Mutating a nanobody against a Streptomyces anti-sigma factor antagonist

The nanobody covered a largely helical, mostly hydrophobic patch on an anti-sigma factor antagonist from Streptomyces. Methionine, leucine and aromatic side chains made up much of this surface, with an arginine alongside them.

Target sequence: MDTGRRRPGRKREDDVNDPHEGHARADEATPRNTRLSICPLTDRAGVEVAGEICLPTHEAWEQALERVAQRQHGAYYFELSALTFIDMAGATALAMTAQGLHGGQRFVLECPPPALRRLLELFWPDLSVIEVAAS

Starting nanobody: QVQLQESGGGLVQAGGSLRLSCAASGTTLSTINMGWYRQAPGKQREWVAGILDTGRTGYADFVKGRFTISRDNAKNTVFLQMNSLKPEDTAVYYCNRLDISPDGGPDPWGKGTQVTVSS

The two are predicted to dock like this:
């Protein structure tokens, strides 16, 4: 009978069990903090993005971008003041999604991390569908 | 320790071409974002061109499509093809990683390679 229970806490690295059984890895389920949160804004079309965009969170980021590109007409806002880290692949995904916009769609970035702003300035200088909101 | 070695500079007449090379030891260039910079006497070092690990390239306005950055992963080398050279392109040219990655600042600068463009 499988109890169905998962071990709380973080995953263990030291499965020093018998060579005769696996340990076990029990891959115990350890509750984990969400590293990326993307929530709709309440006062305009857009999302608030909090946390880190990095390899473990790329799929969630890319799915959010895909949904926006398929449905949005006009300005779509990214509130980024709580975005603490974005890697180059995540920043590139935003820029490449913006390159595919048409029909008056545009992105407005609020409080982007300095690294994201610099990437756009250096490698997408003519990408006018992205604008950085003042301050 | 990362060491960067620039080569391919020289004396050329205006309108001519040069190809600069950047070889690295202590790192794999294909996995990092690289750039070319230049410094004329008495001036600050300035960014010229960059190439991302994805292959996307970017250029300073003053090169206006005259320069092309590229990478050869098999040789662990980044290149700068410079065409239609002008006297104002005269400078020592350097390569280094771009400063737009949160993972790092510049590696130690190499000696650079002198480019001199005569009228």
């Amino acid at each position: 009978m499988d109890t169905g229970r998962r071990r709380p806490g973080r995953k263990r690295e030291d499965d020093v069990n018998d060579p005769h059984e696996g340990h076990a890895r029990a891959d115990e389920a350890t509750p984990r903090n969400t590293r990326l949160s993307i929530c709709p804004l309440t006062d305009r079309a857009g999302v608030e993005v909090a946390g880190e965009i990095c390899l473990p969170t790329h799929e969630a980021w890319e799915q959010a971008l895909e949904r926006v590109a398929q449905r949005q007409h006009g300005a779509y806002y990214f509130e980024l003041s709580a975005l603490t880290f974005i890697d180059m692949a995540g920043a590139t995904a935003l820029a490449m999604t913006a390159q595919g916009l048409h029909g008056g769609q545009r992105f407005v970035l609020e409080c982007p991390p300095p690294a994201l702003r610099r990437l756009l300035e250096l490698f997408w200088p003519d990408l006018s569908v992205i604008e950085v909101a003042a301050s | 320790q990362v060491q960067l070695q620039e080569s391919g500079g020289g004396l050329v007449q205006a309108g001519g071409s040069l190809r600069l090379s950047c070889a690295a030891s202590g790192t794999t260039l294909s996995t990092i974002n690289m750039g070319w910079y230049r410094q004329a006497p008495g001036k600050q070092r300035e960014w010229v061109a960059g190439i991302l690990d994805t292959g996307r390239t970017g250029y300073a306005d003053f090169v206006k499509g005259r320069f092309t950055i590229s990478r050869d992963n098999a040789k662990n080398t980044v290149f700068l093809q410079m065409n239609s050279l002008k006297p104002e392109d005269t400078a020592v040219y350097y390569c280094n990683r771009l400063d737009i990655s949160p993972d790092g600042g510049p590696d130690p600068w190499g000696k650079g390679t002198q480019v001199t463009v005569s009228s």

All structures were predicted, and every verdict on binding was computed from their interfaces rather than measured. Residues are numbered sequentially along each chain, not by an antibody scheme. Each design was made by mutating the best nanobody so far, called the parent.

Design 1. G50L, D99T and I100V were made together. In the starting nanobody, G50 in CDR2 grazed target F123, while in CDR3, D99 had no steady partner and I100 lay against target M88, R118 and L119. After these mutations, the binder was predicted to lose affinity relative to the parent. It could not be placed reliably on the target, so no new contacts pointed to a cause.

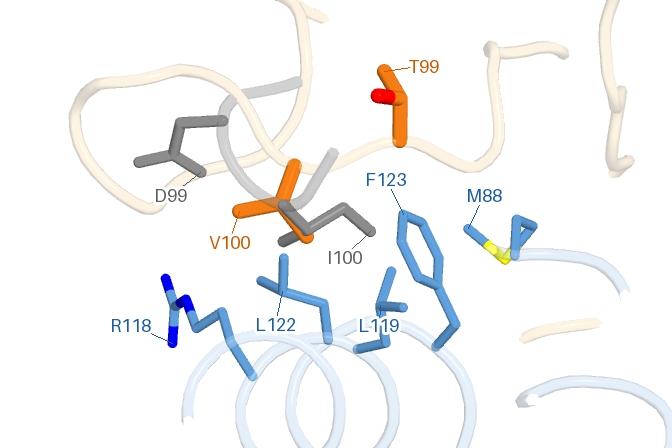
I100V and D99T beside target M88, R118 and L119, with old side chains in gray, new ones in orange and target residues in blue. These views use one predicted model apiece and draw its polar contacts as dashes; the text goes by what most predictions agree on, which may be fewer bonds.

Design 2. L52Y and T57I in CDR2 were combined with D99Q. L52 had rested on target L119, F123 and W124, T57 had brushed F123, and D99 had no regular contact. The set amounted to a downgrade to predicted binding, and no dependable pose emerged. Tyrosine may have been too bulky or polar for the leucine's site, although its effect was not isolated.

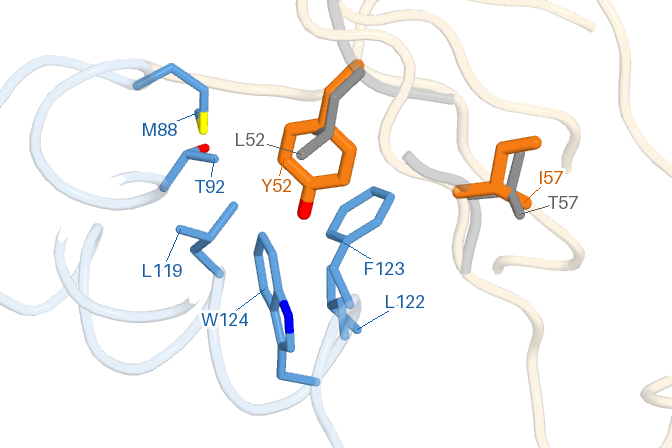
L52Y and T57I, laid onto the parent's pose, near target L119, F123 and W124.

Design 3. G50E, L52F and D99G changed the glycine near target F123, the leucine on target L119, F123 and W124, and the unengaged aspartate. Once these were in place, binding was expected to decrease relative to the parent. The binder's position became uncertain, possibly because a charge or a larger ring fitted poorly beside the target's aromatic residues.

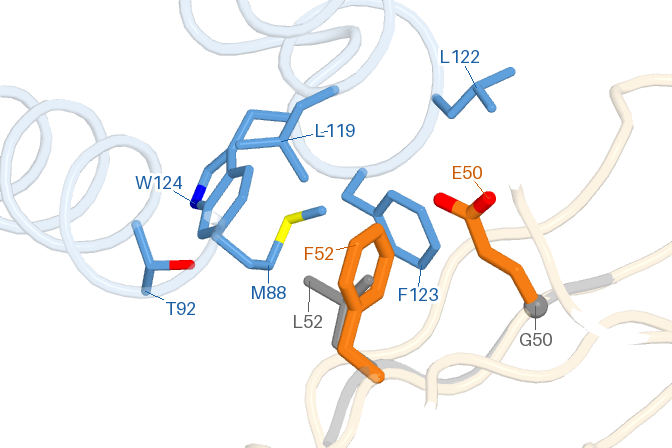
L52F and G50E, laid onto the parent's pose, near target L119, F123 and W124.

Design 4. T54V replaced a CDR2 threonine that had no steady contact with the target. This was a large upgrade to predicted binding, and the design became the parent. V54 met target T92 in a shifted pose. Framework W47 gained target F123 and CDR3 P102 gained target L122, while I100 left target R118. Valine has a methyl where threonine has a hydroxyl, so a nonpolar group of similar size probably sat more easily against target T92.

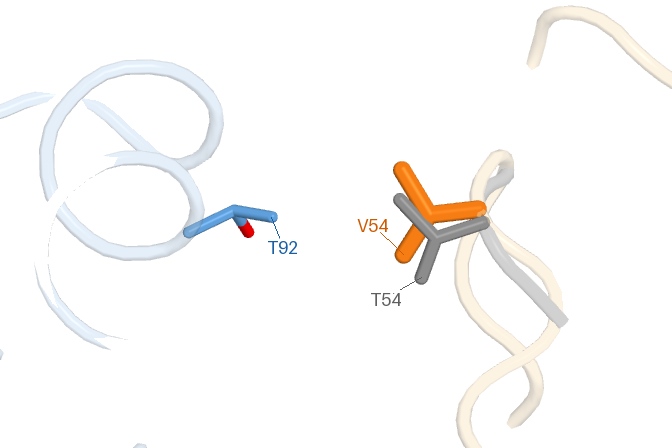
T54V beside target T92, with the old binder laid onto the new pose.

Design 5. R56T in CDR2 accompanied P106E and D107T in CDR3. R56 had hydrogen-bonded to the backbone of target F123 and lain along F123 and W124, whereas the other two had no lasting contacts. After these mutations, the binder showed a large loss in computed affinity and had no reliable pose. A short, branched threonine may have failed to reach the target backbone, though the CDR3 changes could also have mattered.

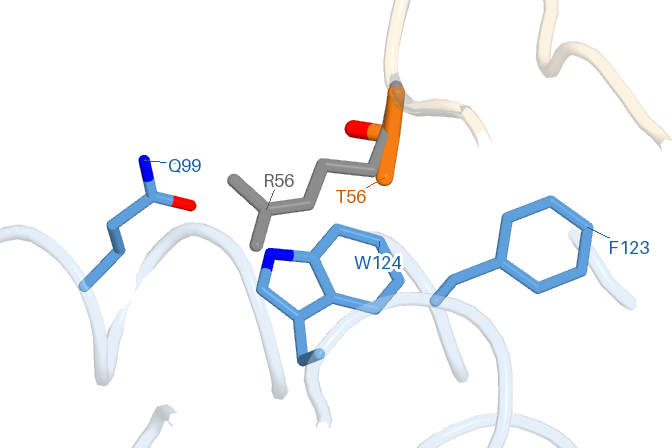
R56T, laid onto the parent's pose, near target Q99, F123 and W124.

Design 6. I100L moved the branch point of a side chain that touched target M88, A115 and L119. It was a roughly neutral mutation for predicted binding and was not kept. L100 held those partners and added target R118, but the pose moved, parting L52 from target M88 and P102 from target L122. The gains and losses plausibly cancelled.

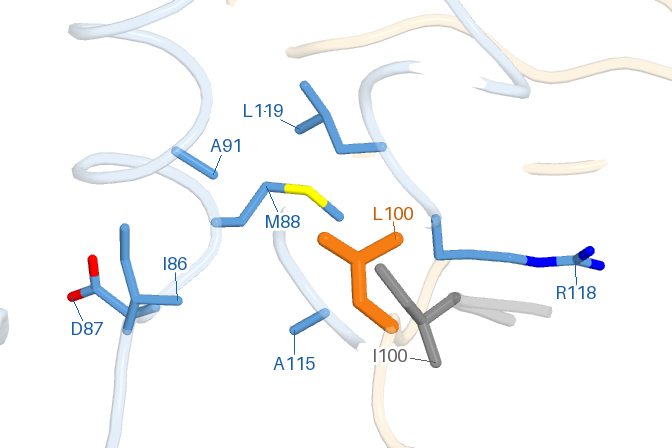
I100L among target M88, A115, R118 and L119.

Design 7. L52V shortened the CDR2 residue that now lay against target M88, F123 and W124. With this mutation, binding was expected to fall far below that of the parent. No trustworthy pose was found. Because valine is also hydrophobic, the result suggested that leucine's reach and shape mattered here.

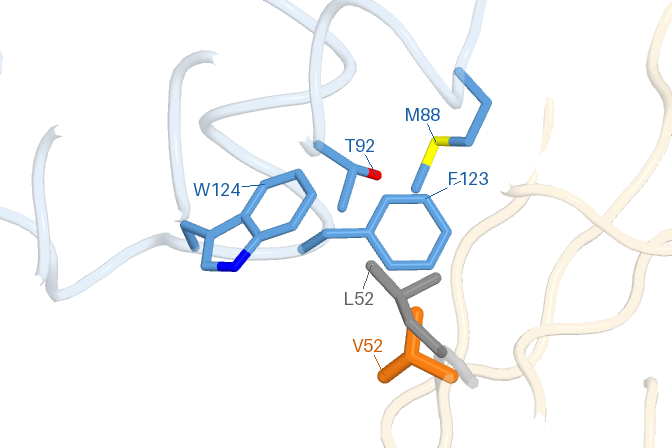
L52V near target M88, F123 and W124.

Design 8. I100L, P102F and G105K all fell in CDR3. I100 had touched target M88, A115 and L119, P102 had touched target R118 and L122, and G105 had no steady partner. After these mutations, the binder showed a large gain in predicted affinity and became the parent. L100 added target I86 and D87 to the old contacts, F102 added target F123, and K105 remained unengaged. Since I100L alone had been neutral, the gain apparently needed at least one other change. The broad ring of F102, perhaps acting with L100, was a likely contributor.

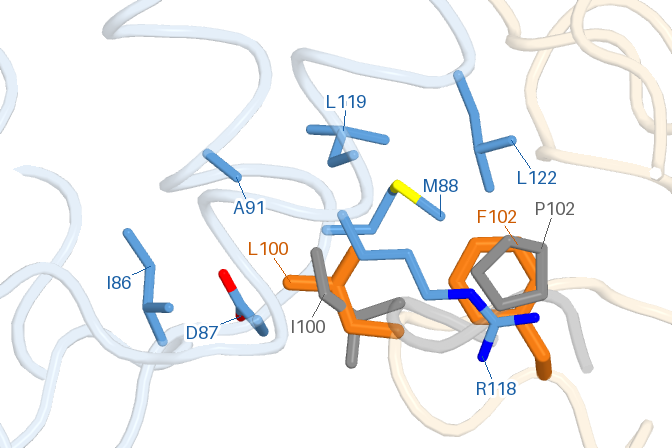
I100L and P102F near target I86, D87, M88, R118, L119 and L122.

Design 9. L52V was made in the new parent, where L52 still touched target M88, F123 and W124. It was a large downgrade to modelled binding. The binder shifted, and V52 reached only target F123. The altered CDR3 evidently could not make up for a shorter side chain in CDR2.

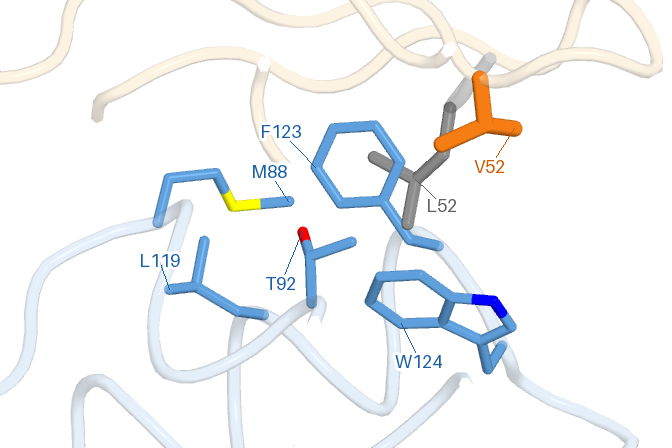
L52V beside target M88, L119, F123 and W124.

Design 10. R56Q was combined with D103E and P106G. R56 had contacted target F123 and W124 and hydrogen-bonded to the F123 backbone, while neither CDR3 residue had a regular partner. Once these mutations were made, binding was expected to increase, and the design became the parent. The pose shifted, but Q56 kept the arginine's contacts, including the hydrogen bond, which a glutamine amide can also donate. E103 and G106 stayed unengaged. These contacts did not reveal which mutation helped, or why.

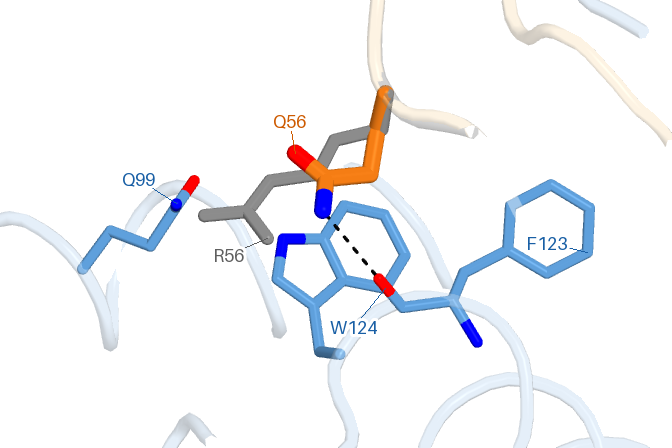
R56Q near target Q99, F123 and W124, with the old binder laid onto the new pose.

Design 11. L98Y changed a CDR3 leucine lying against target M88 and F123. After this mutation, the binder was predicted to lose affinity relative to the parent. Y98 touched the same residues in an altered pose. A rigid ring bearing a hydroxyl probably fitted this nonpolar site less well than leucine.

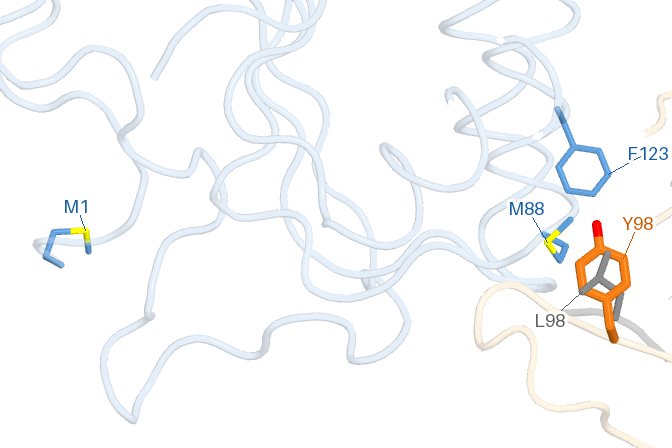
L98Y beside target M1, M88 and F123.

Design 12. T28Q in CDR1 joined N96L and D99R in CDR3. T28 and N96 had no steady contacts, and D99 only skimmed target M88. Together they were a large downgrade to predicted binding, leaving the binder without a clear placement. Lost contacts could hardly explain this, although a change in the shape of CDR3 might have.

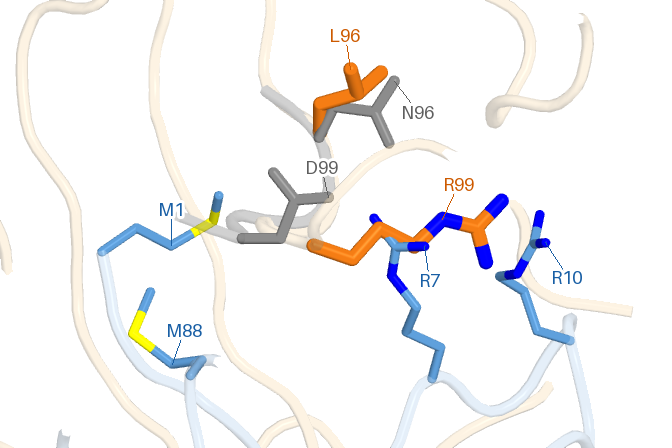
D99R and N96L, laid onto the parent's pose, near target M1, R7, R10 and M88.

Design 13. L29M in CDR1 was made with I51E and V54L in CDR2. L29 had no regular partner, I51 grazed target F123, and V54 rested on target T92. With these mutations, binding was expected to decrease relative to the parent. The pose moved and L54 met target M96 instead, while M29 stayed unengaged and E51 still grazed target F123. Leucine may have been too long for the valine's site, but the new charge at position 51 was another possible cause.

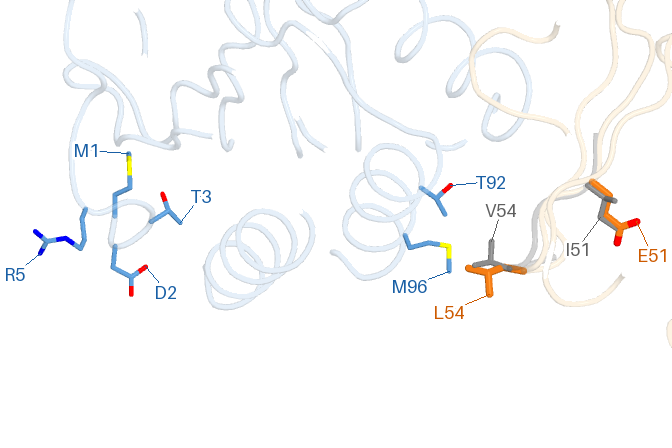
V54L and I51E near target M1, R5, T92 and M96.

Design 14. I32L and G35V in CDR1 were combined with D53Q in CDR2. I32 had lightly touched target G4, and the others had no lasting contacts. The set was a large downgrade to computed binding. None of the new residues engaged the target steadily, yet the pose shifted: L100 lost target D87, and F102 traded target F123 for A115. The mutations may have acted indirectly, by changing how the loops were supported.

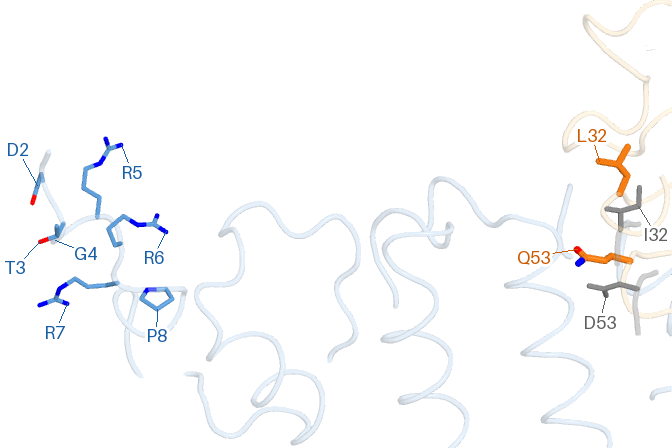
I32L and D53Q beside target residues D2 through P8.

Design 15. V54E put a charged side chain in place of the valine on target T92. After this mutation, the binder showed a loss in predicted affinity. The pose shifted and E54, like L54 before it, lay against target M96. Taken with threonine and leucine, this suggested that position 54 suited a residue both compact and nonpolar.

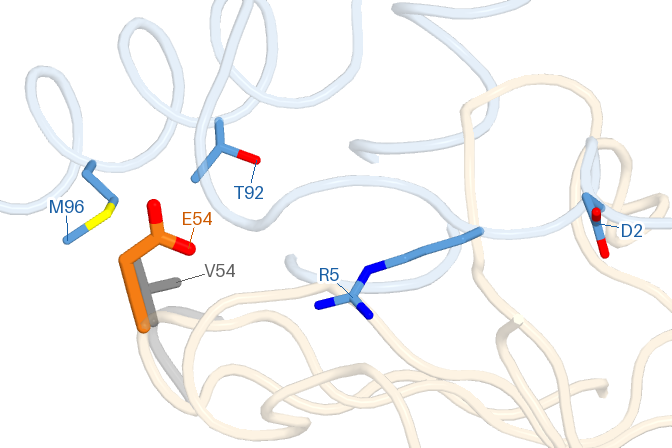
V54E near target D2, R5, T92 and M96.

Design 16. G50P, I51Y and D53G altered CDR2, where G50 and I51 had only brushed target F123 and D53 had no steady partner. Once these were introduced, binding was expected to drop sharply relative to the parent. No pose could be assigned with confidence. Proline restricts a backbone and glycine loosens it, so the segment carrying L52 may have been distorted.

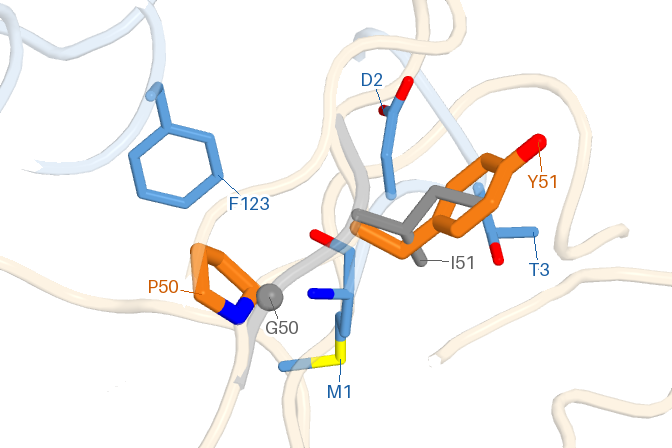
G50P and I51Y, laid onto the parent's pose, near target M1, D2, T3 and F123.

Design 17. L29D and T31M changed CDR1 residues with no regular target contact, and G50N changed the glycine at the edge of target F123. They amounted to a large downgrade to predicted binding, with no reliable pose. Crowding at position 50, or a charge replacing a leucine that supported CDR1, could have been responsible.

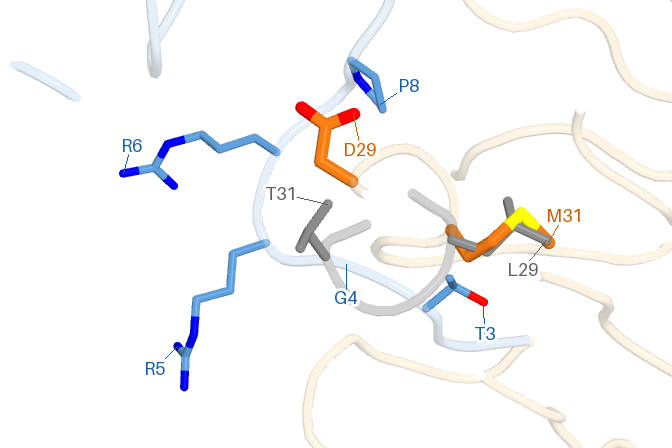
L29D and T31M, laid onto the parent's pose, near target T3, G4, R5, R6 and P8.

The best nanobody overall was design 10, which carried T54V, R56Q, I100L, P102F, D103E, G105K and P106G. It was predicted to bind far better than the starting nanobody, and its interface was modelled with confidence.

Final nanobody: QVQLQESGGGLVQAGGSLRLSCAASGTTLSTINMGWYRQAPGKQREWVAGILDVGQTGYADFVKGRFTISRDNAKNTVFLQMNSLKPEDTAVYYCNRLDLSFEGKGDPWGKGTQVTVSS

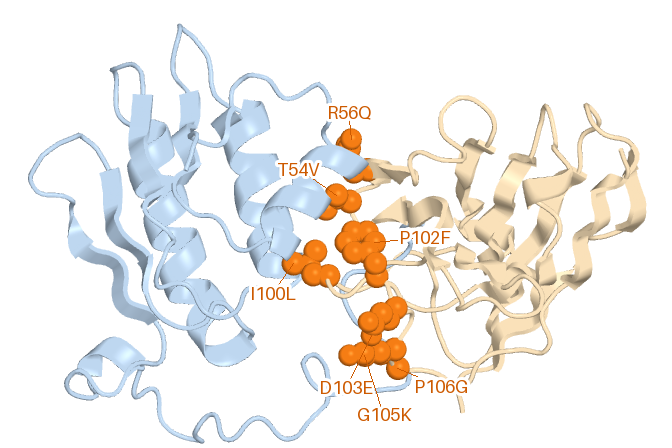
The whole final complex, with the target in pale blue, the binder in pale orange and side chains that differ from the start as orange spheres.

The predictions favored a binder that surrounded target F123 and M88 with well-fitted hydrophobic side chains. Framework W47 covered target L122 and F123. In CDR2, the preferred residues were a leucine at 52 spanning target M88, F123 and W124, and a compact, nonpolar valine at 54 against target T92. Position 56 suited a long hydrogen-bond donor, glutamine or arginine, that could reach the backbone of target F123. In CDR3, the favored combination was leucine at 98 on target M88 and F123, leucine at 100 across target I86, D87, M88, A115 and L119, and phenylalanine at 102 over target R118, L122 and F123.

Single mutations argued against valine at 52, glutamate at 54 and tyrosine at 98. The predictions also disfavored every design that replaced G50 or D99, put an aromatic ring at 52 or put threonine at 56, although those changes were only tested alongside others. Several sets of mutations at residues with little target contact fared very poorly too, which suggested preserving the parts of the nanobody that hold its contacting side chains in place.